Editing a nanobody against a DUF7662 domain

Target, a DUF7662 domain-containing protein from Geodermatophilaceae: MSKYDPLEQWLRDPRRGDEATLGFADVEELLGASLPASAGRHRAWWANDPTHVHARAWLHAGWVVDAVDQRSLRVRFRRAA

Starting nanobody (VHH): QVQLQESGGGLVQAGGSLRLSCAASGRTFSIDVMGWFRQAPGKEREFVAAIFLDVGVTNYADSVKGRFTISRDNAKNTVYLQMNSLKPEDTAVYYCAAVDSDSDTDDNTYWGQGTQVTVSS

Co-folded model of the target and the binder:
Amino acid sequence: MSKYDPLEQWLRDPRRGDEATLGFADVEELLGASLPASAGRHRAWWANDPTHVHARAWLHAGWVVDAVDQRSLRVRFRRAA
Amino acid sequence: QVQLQESGGGLVQAGGSLRLSCAASGRTFSIDVMGWFRQAPGKEREFVAAIFLDVGVTNYADSVKGRFTISRDNAKNTVYLQMNSLKPEDTAVYYCAAVDSDSDTDDNTYWGQGTQVTVSS
Repeated sequence: MSKYDPLEQWLRDPRRGDEATLGFADVEELLGASLPASAGRHRAWWANDPTHVHARAWLHAGWVVDAVDQRSLRVRFRRAA
Repeated sequence: QVQLQESGGGLVQAGGSLRLSCAASGRTFSIDVMGWFRQAPGKEREFVAAIFLDVGVTNYADSVKGRFTISRDNAKNTVYLQMNSLKPEDTAVYYCAAVDSDSDTDDNTYWGQGTQVTVSS
């Protein structure tokens, strides 16, 4: 069980299209917790690397991160299929 | 606890193919991701491919997408990496990795000893 499970469940909603753009604050609301400082400082935190617990949440749901804008504090997810 | 044994590495000419295997043994019941990383001399280890064992979802590094295919045989606790259209840039030691998802930390990854892949031009 991971603190990132709420993000996985949100992405698994079948009513969601093939792309989803969220503010970091939207992600924090889904999680009920703050993102770590690395999410704002390091683009690599958003890498699609399954050894990272947070990446496993979106990857297991069948999505990838395809863009991060740390200036506007937004992340874009896209269905991997 | 979890042991990973890679096989299938070797020397191949550019454009050729190799198939890597990684068999997991030991306490494997909580392993839900297996995959491959590689490390060339003087470079950092980089992600290559992974598969979620429960749902079969796969992920690939951009540099190998379309050329490499990861697959699984859950009955044997084994994953395979089919590597086609090999390039000299693919030369590296390839490491199998297995991730224990019972923890919400990054410390739950087991590594194999590696198998050398050398692609000659």

The site comprised a target loop, Asp49 to His52, and the helical residues Val53, Arg56, Leu59 and His60. Nanobody Val33, Phe47 and Ala50 gathered around target Pro50, while Phe37 met target Asp49 and Thr51. CDR2 lay against the helix, and CDR3 reached both loop and helix. Numbering is sequential along each chain, with no antibody scheme applied.

All structures and outcomes here were computed, and none was tested experimentally. Each candidate was made from the best design so far, the incumbent, and compared with it. Edits always refer to the nanobody.

Candidate 1. With A50I in CDR2 and D104S in CDR3, the nanobody was predicted to bind much more weakly. Ala50 had rested against target Pro50, while Asp104 only grazed the target's N-terminus and Val53. No reliable pose emerged. The bulkier isoleucine may have crowded the proline, but the edits were not separated.

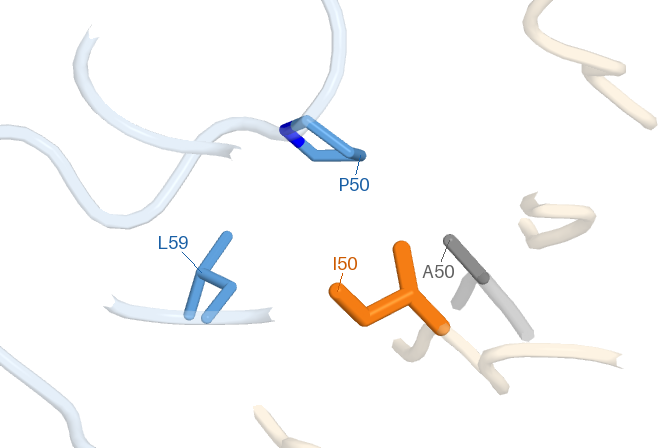
A50I near target Pro50 and Leu59, with the old side chain gray, the new one orange and target residues blue. In every panel, a dashed line is a polar contact in that particular model; the text follows the consensus of the predictions, so the two can differ.

Candidate 2. F52Y and N59K, both in CDR2, gave much weaker predicted binding. Phe52 had lain against target Arg56, Leu59 and His60, and Asn59 against target Leu59. The new placement was uncertain. Either an added hydroxyl or a long, charged lysine could have suited this partly hydrophobic patch poorly.

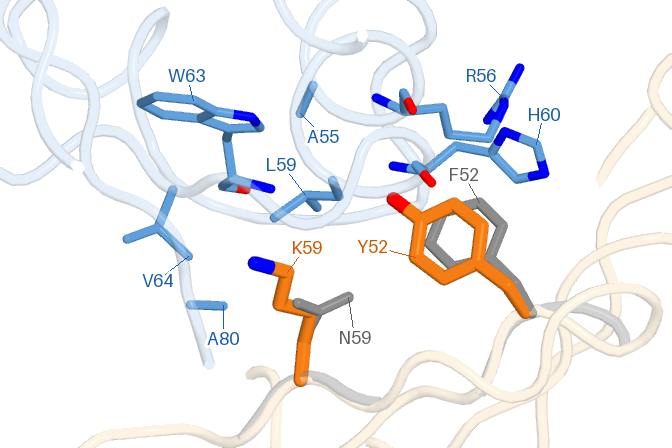
F52Y and N59K laid onto the earlier pose, near target Arg56, Leu59, His60 and Val64.

Candidate 3. The CDR2 pair V55S and V57N was predicted to bind more weakly. Val55 had contacted target His60, and Val57 had brushed target Leu59 and His60. Both hydrophobic side chains became polar, but without a dependable pose, this candidate could not show which change mattered.

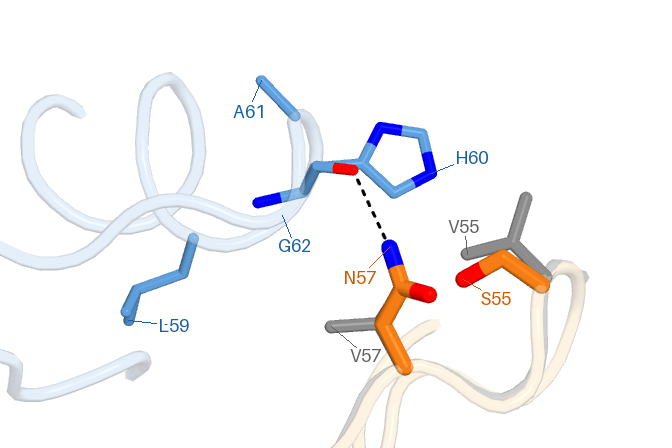
V57N and V55S near target Leu59 and His60.

Candidate 4. V55S alone was predicted to bind more tightly and became the incumbent. Where valine had packed against target His60, the serine hydroxyl formed a hydrogen bond with it. The pose also shifted: nanobody Asp107 gained a salt bridge to target Arg56, while Asp54, Val99 and Asp106 lost packing against target His60, Arg56 and His52, respectively. The benefit may therefore have reflected the whole rearrangement. It also implicated V57N, at least alongside serine, in the previous setback.

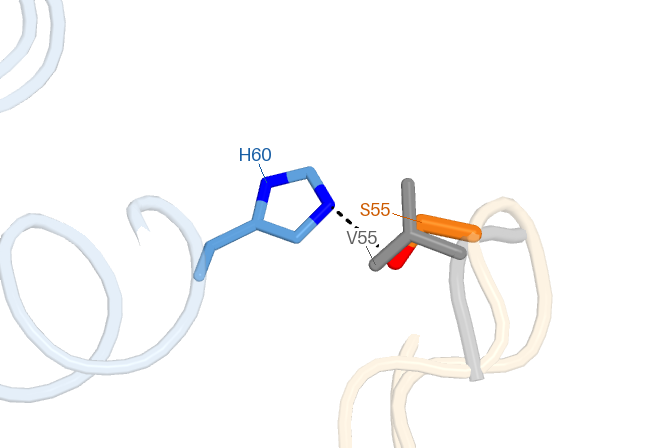
V55S beside target His60.

Candidate 5. Predicted binding became much weaker with T58P in CDR2 and T105S in CDR3. Neither threonine had a lasting target contact, so lost contacts did not explain the result, and the candidate had no trustworthy pose. Proline restricts the backbone and removes its amide hydrogen, which might have distorted CDR2.

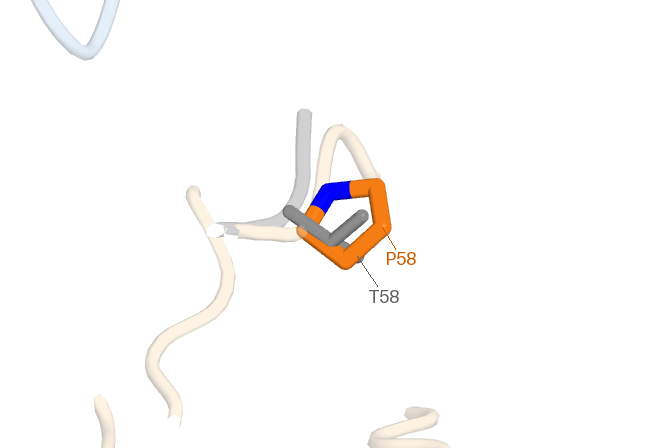
T58P laid onto the earlier pose, with no target residue close enough to draw.

Candidate 6. F52I, in CDR2, was predicted to bind far more weakly. The phenylalanine had covered target Arg56, Leu59 and His60, whereas the isoleucine variant could not be placed with confidence. Isoleucine is hydrophobic too, which suggested that the ring's broad, flat shape mattered.

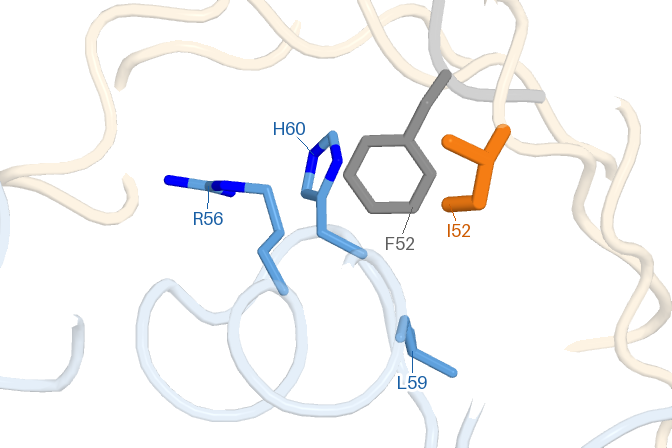
F52I near target Arg56, Leu59 and His60.

Candidate 7. S103G in CDR3 left predicted binding about the same, and the incumbent stayed. Ser103 had packed against target Met1 and hydrogen-bonded to its backbone, while glycine only skimmed target Val53. That bond was apparently dispensable, perhaps because chain ends are often mobile.

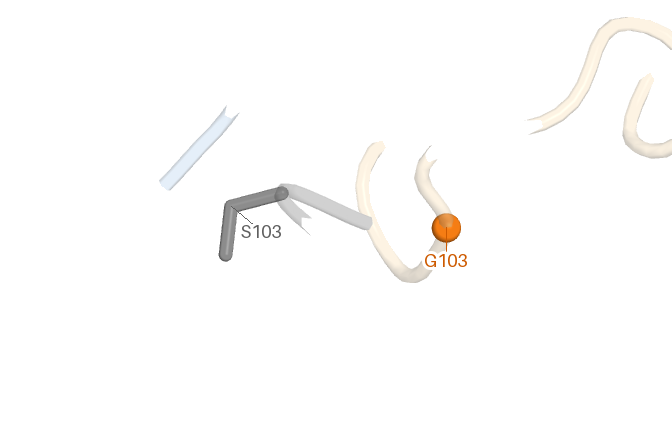
S103G, with the old nanobody laid onto the new pose and no target residue close enough to draw.

Candidate 8. Combining S55D in CDR2 with V99F in CDR3 produced much weaker predicted binding. Ser55 had hydrogen-bonded to target His60, and Val99 had sat against target Thr51. The complex had no clear pose. A new charge beside nanobody Asp54, or a large ring crowding the target loop, could have been responsible.

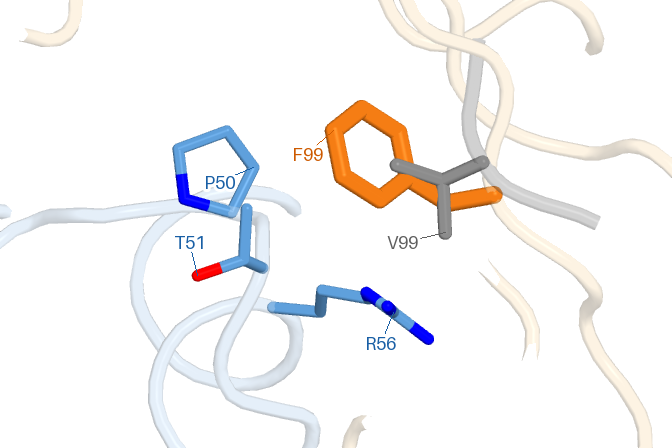
V99F near target Pro50, Thr51 and Arg56.

Candidate 9. N59D in CDR2, together with S103G in CDR3, was predicted to bind much more weakly. Asn59 had contacted target Leu59, and Ser103 target Met1, but the new contacts could not be read reliably. Since S103G alone had been neutral, suspicion fell on the aspartate.

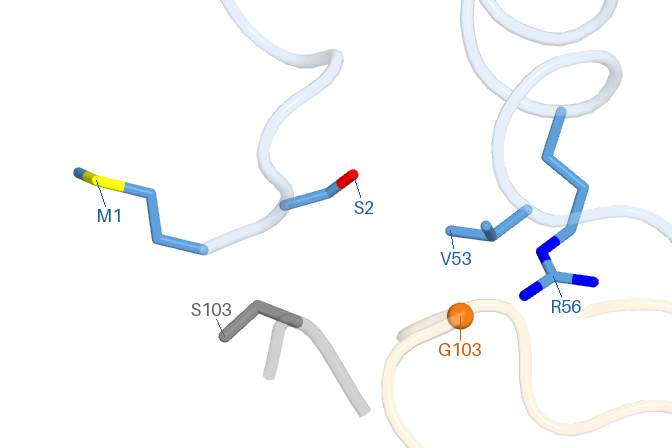
S103G laid onto the earlier pose, near target Met1, Ser2, Val53 and Arg56.

Candidate 10. N59D by itself also gave far weaker predicted binding, with no convincing pose. Aspartate is about the size of asparagine, but it is negatively charged and its side chain cannot donate a hydrogen bond. That charge was probably costly against target Leu59.

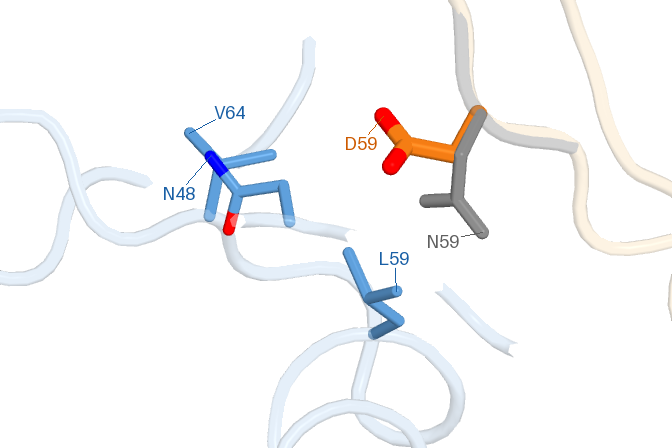
N59D laid onto the earlier pose, near target Asn48, Leu59 and Val64.

Candidate 11. With N59H, the nanobody was predicted to bind more tightly, and this became the incumbent. Histidine kept the packing against target Leu59, added a hydrogen bond to its backbone and reached target Gly62. A flat ring with a hydrogen-bond donor plausibly suited the end of the helix, where backbone carbonyls tend to be available. Nanobody Val99 regained contact with target Arg56. Ser55 lost its bond to target His60, so that bond was evidently not essential.

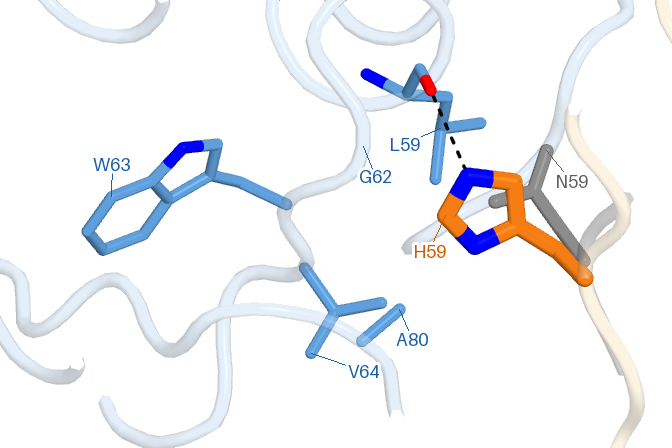
N59H near target Leu59, Gly62, Trp63 and Val64.

Candidate 12. I31V in CDR1, paired with the reversion H59N, was predicted to bind more weakly. Neither residue at position 31 held a target contact. Asn59 still touched target Leu59 but lacked the backbone bond and the reach to target Gly62, the likelier cause of the decline. Nanobody Ser55 recovered its bond to target His60 and Val57 packed there too, without making up the difference.

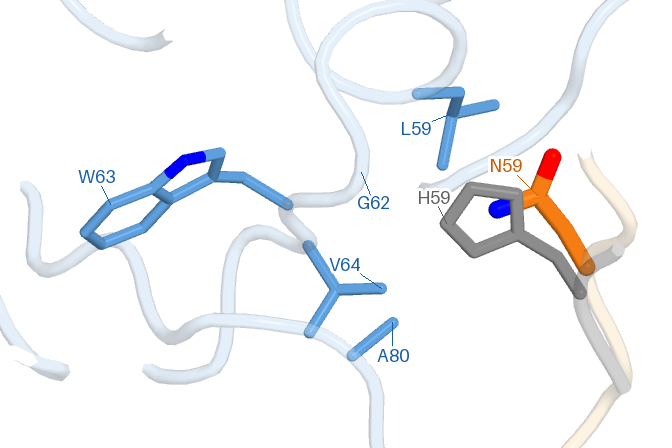
H59N near target Leu59, Gly62, Trp63 and Val64.

Candidate 13. The CDR3 edits N108R and T109R led to much weaker predicted binding. Asn108 had lightly touched target Arg56, while Arg108 found no steady partner. Arg109 kept the threonine's packing against target Thr51 and even added a hydrogen bond to it. The contacts alone did not account for the decline, though positive charges near target Arg56 may have been repelled.

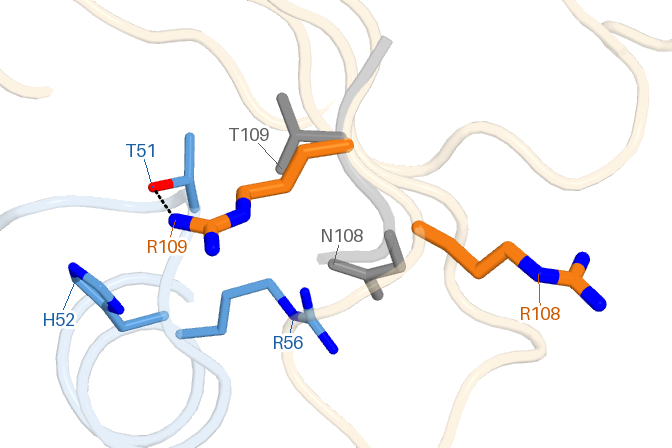
T109R and N108R near target Thr51, His52 and Arg56.

Candidate 14. D32L in CDR1 and T58F in CDR2 were together predicted to bind more tightly, and both were carried forward in the new incumbent. Asp32 had made no steady contact, and leucine only grazed target Arg56 and His60. Position 58 had no lasting target contact before or after, and nanobody Ala50 lost its packing against target Pro50. These contacts explained little. The edits may have altered how the loops sat, but neither could be credited individually.

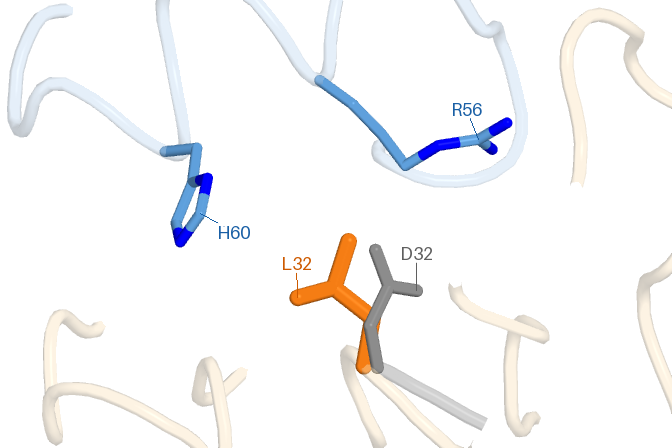
D32L near target Arg56 and His60.

Candidate 15. Predicted binding was essentially unchanged by S55T in CDR2 with S103N in CDR3, and neither was kept. Threonine, like serine, only brushed target His60. Asn103 lost the serine's faint contact with target Arg56. Both positions were by then peripheral, which probably let them accept similar polar residues.

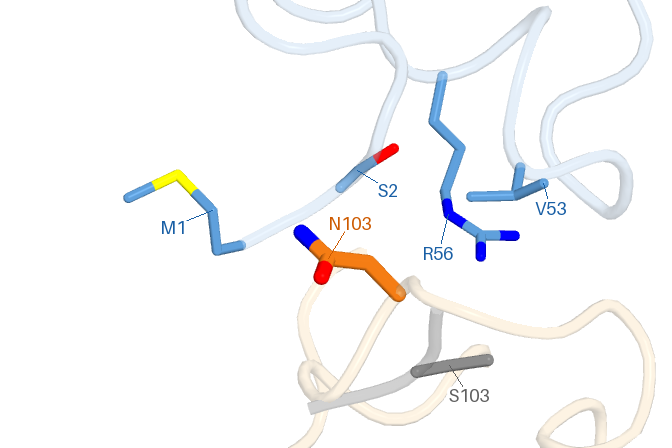
S103N near target Met1, Ser2, Val53 and Arg56.

Candidate 16. F52L was predicted to bind much more weakly. In the incumbent, this CDR2 ring lay against target Leu59 and His60, and with leucine the pose became uncertain. Leucine branches farther from the backbone than isoleucine, yet apparently could not replace the aromatic face either.

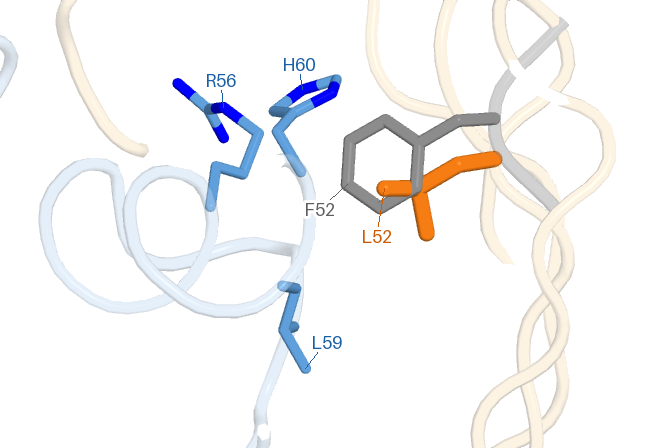
F52L near target Arg56, Leu59 and His60.

Candidate 17. H59N, this time alone, gave far weaker predicted binding. Asparagine again packed against target Leu59 without the backbone bond or the contact with target Gly62. Elsewhere, nanobody Phe52 gained contact with target Arg56, and Asp104 lost its packing against target Ser2. This single edit confirmed the predicted value of the histidine.

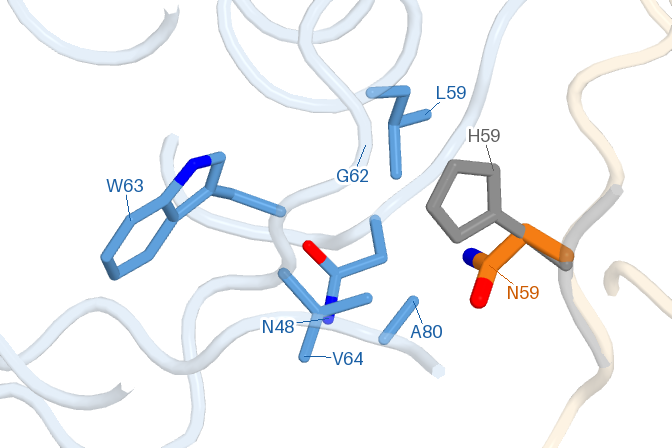
H59N near target Asn48, Leu59, Gly62 and Val64.

Candidate 18. With F52G, the nanobody was predicted to bind far more weakly, and no credible pose remained. Glycine removed the entire side chain that had covered target Leu59 and His60. It probably left a gap at the interface and may also have loosened CDR2.

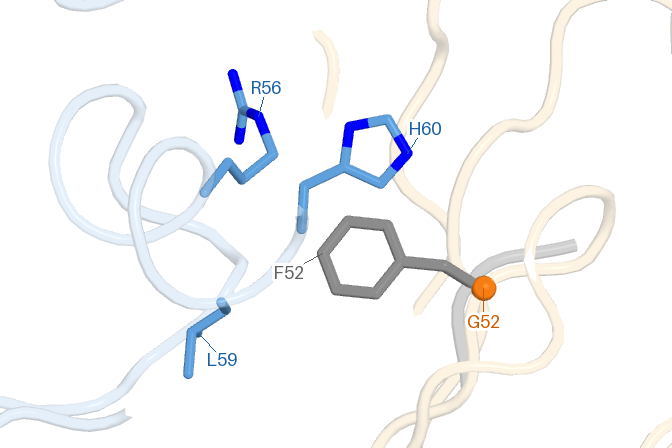
F52G laid onto the earlier pose, near target Arg56, Leu59 and His60.

Candidate 19. H59M resulted in much weaker predicted binding. Methionine still packed against target Leu59, but the backbone hydrogen bond and the contact with target Gly62 disappeared. A flexible, hydrophobic side chain seemed unable to stand in for a ring that could both pack and donate a hydrogen bond.

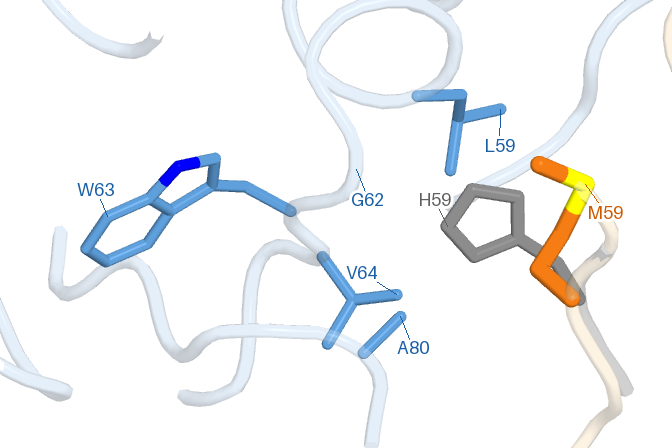
H59M near target Leu59, Gly62, Trp63 and Val64.

The best design was candidate 14, carrying D32L, V55S, T58F and N59H. It had a confidently modelled interface and was predicted to bind much more tightly than the starting nanobody.

Final nanobody: QVQLQESGGGLVQAGGSLRLSCAASGRTFSILVMGWFRQAPGKEREFVAAIFLDSGVFHYADSVKGRFTISRDNAKNTVYLQMNSLKPEDTAVYYCAAVDSDSDTDDNTYWGQGTQVTVSS

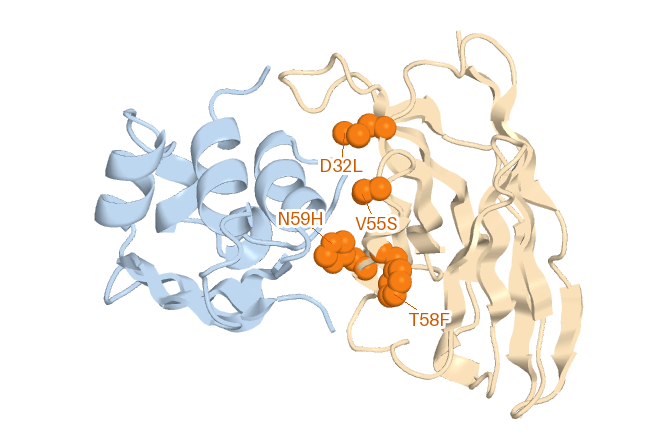
The final complex, with the target pale blue, the nanobody pale orange and side chains that differ from the start as orange spheres.

The predictions favored two CDR2 rings against the target helix: Phe52 on target Leu59 and His60, and His59 bonding to the backbone of target Leu59 while reaching Gly62. Nanobody Asp54 added a hydrogen bond to target His60, and a small hydroxyl-bearing residue suited position 55. Leu32 and Phe58 were favored as a pair, while position 103 was forgiving.

The rest of the modelled interface was less thoroughly explored. Nanobody Val33, Phe37 and Phe47 offered hydrophobic surfaces to target Pro50, and Phe37, Val99, Thr109 and Trp111 surrounded target Thr51. In CDR3, Asp104 and Asp106 hydrogen-bonded to the backbones of target Ser2 and Val53, respectively, and the Thr105 backbone bonded to target Arg56.

The predictions disfavored aliphatic residues or glycine at nanobody position 52, and aspartate, asparagine or methionine in place of His59. Evidence from paired edits also suggested caution with extra bulk at 50 or 99, tyrosine at 52, aspartate at 55, asparagine at 57, proline at 58, lysine at 59, and arginines at 108 and 109.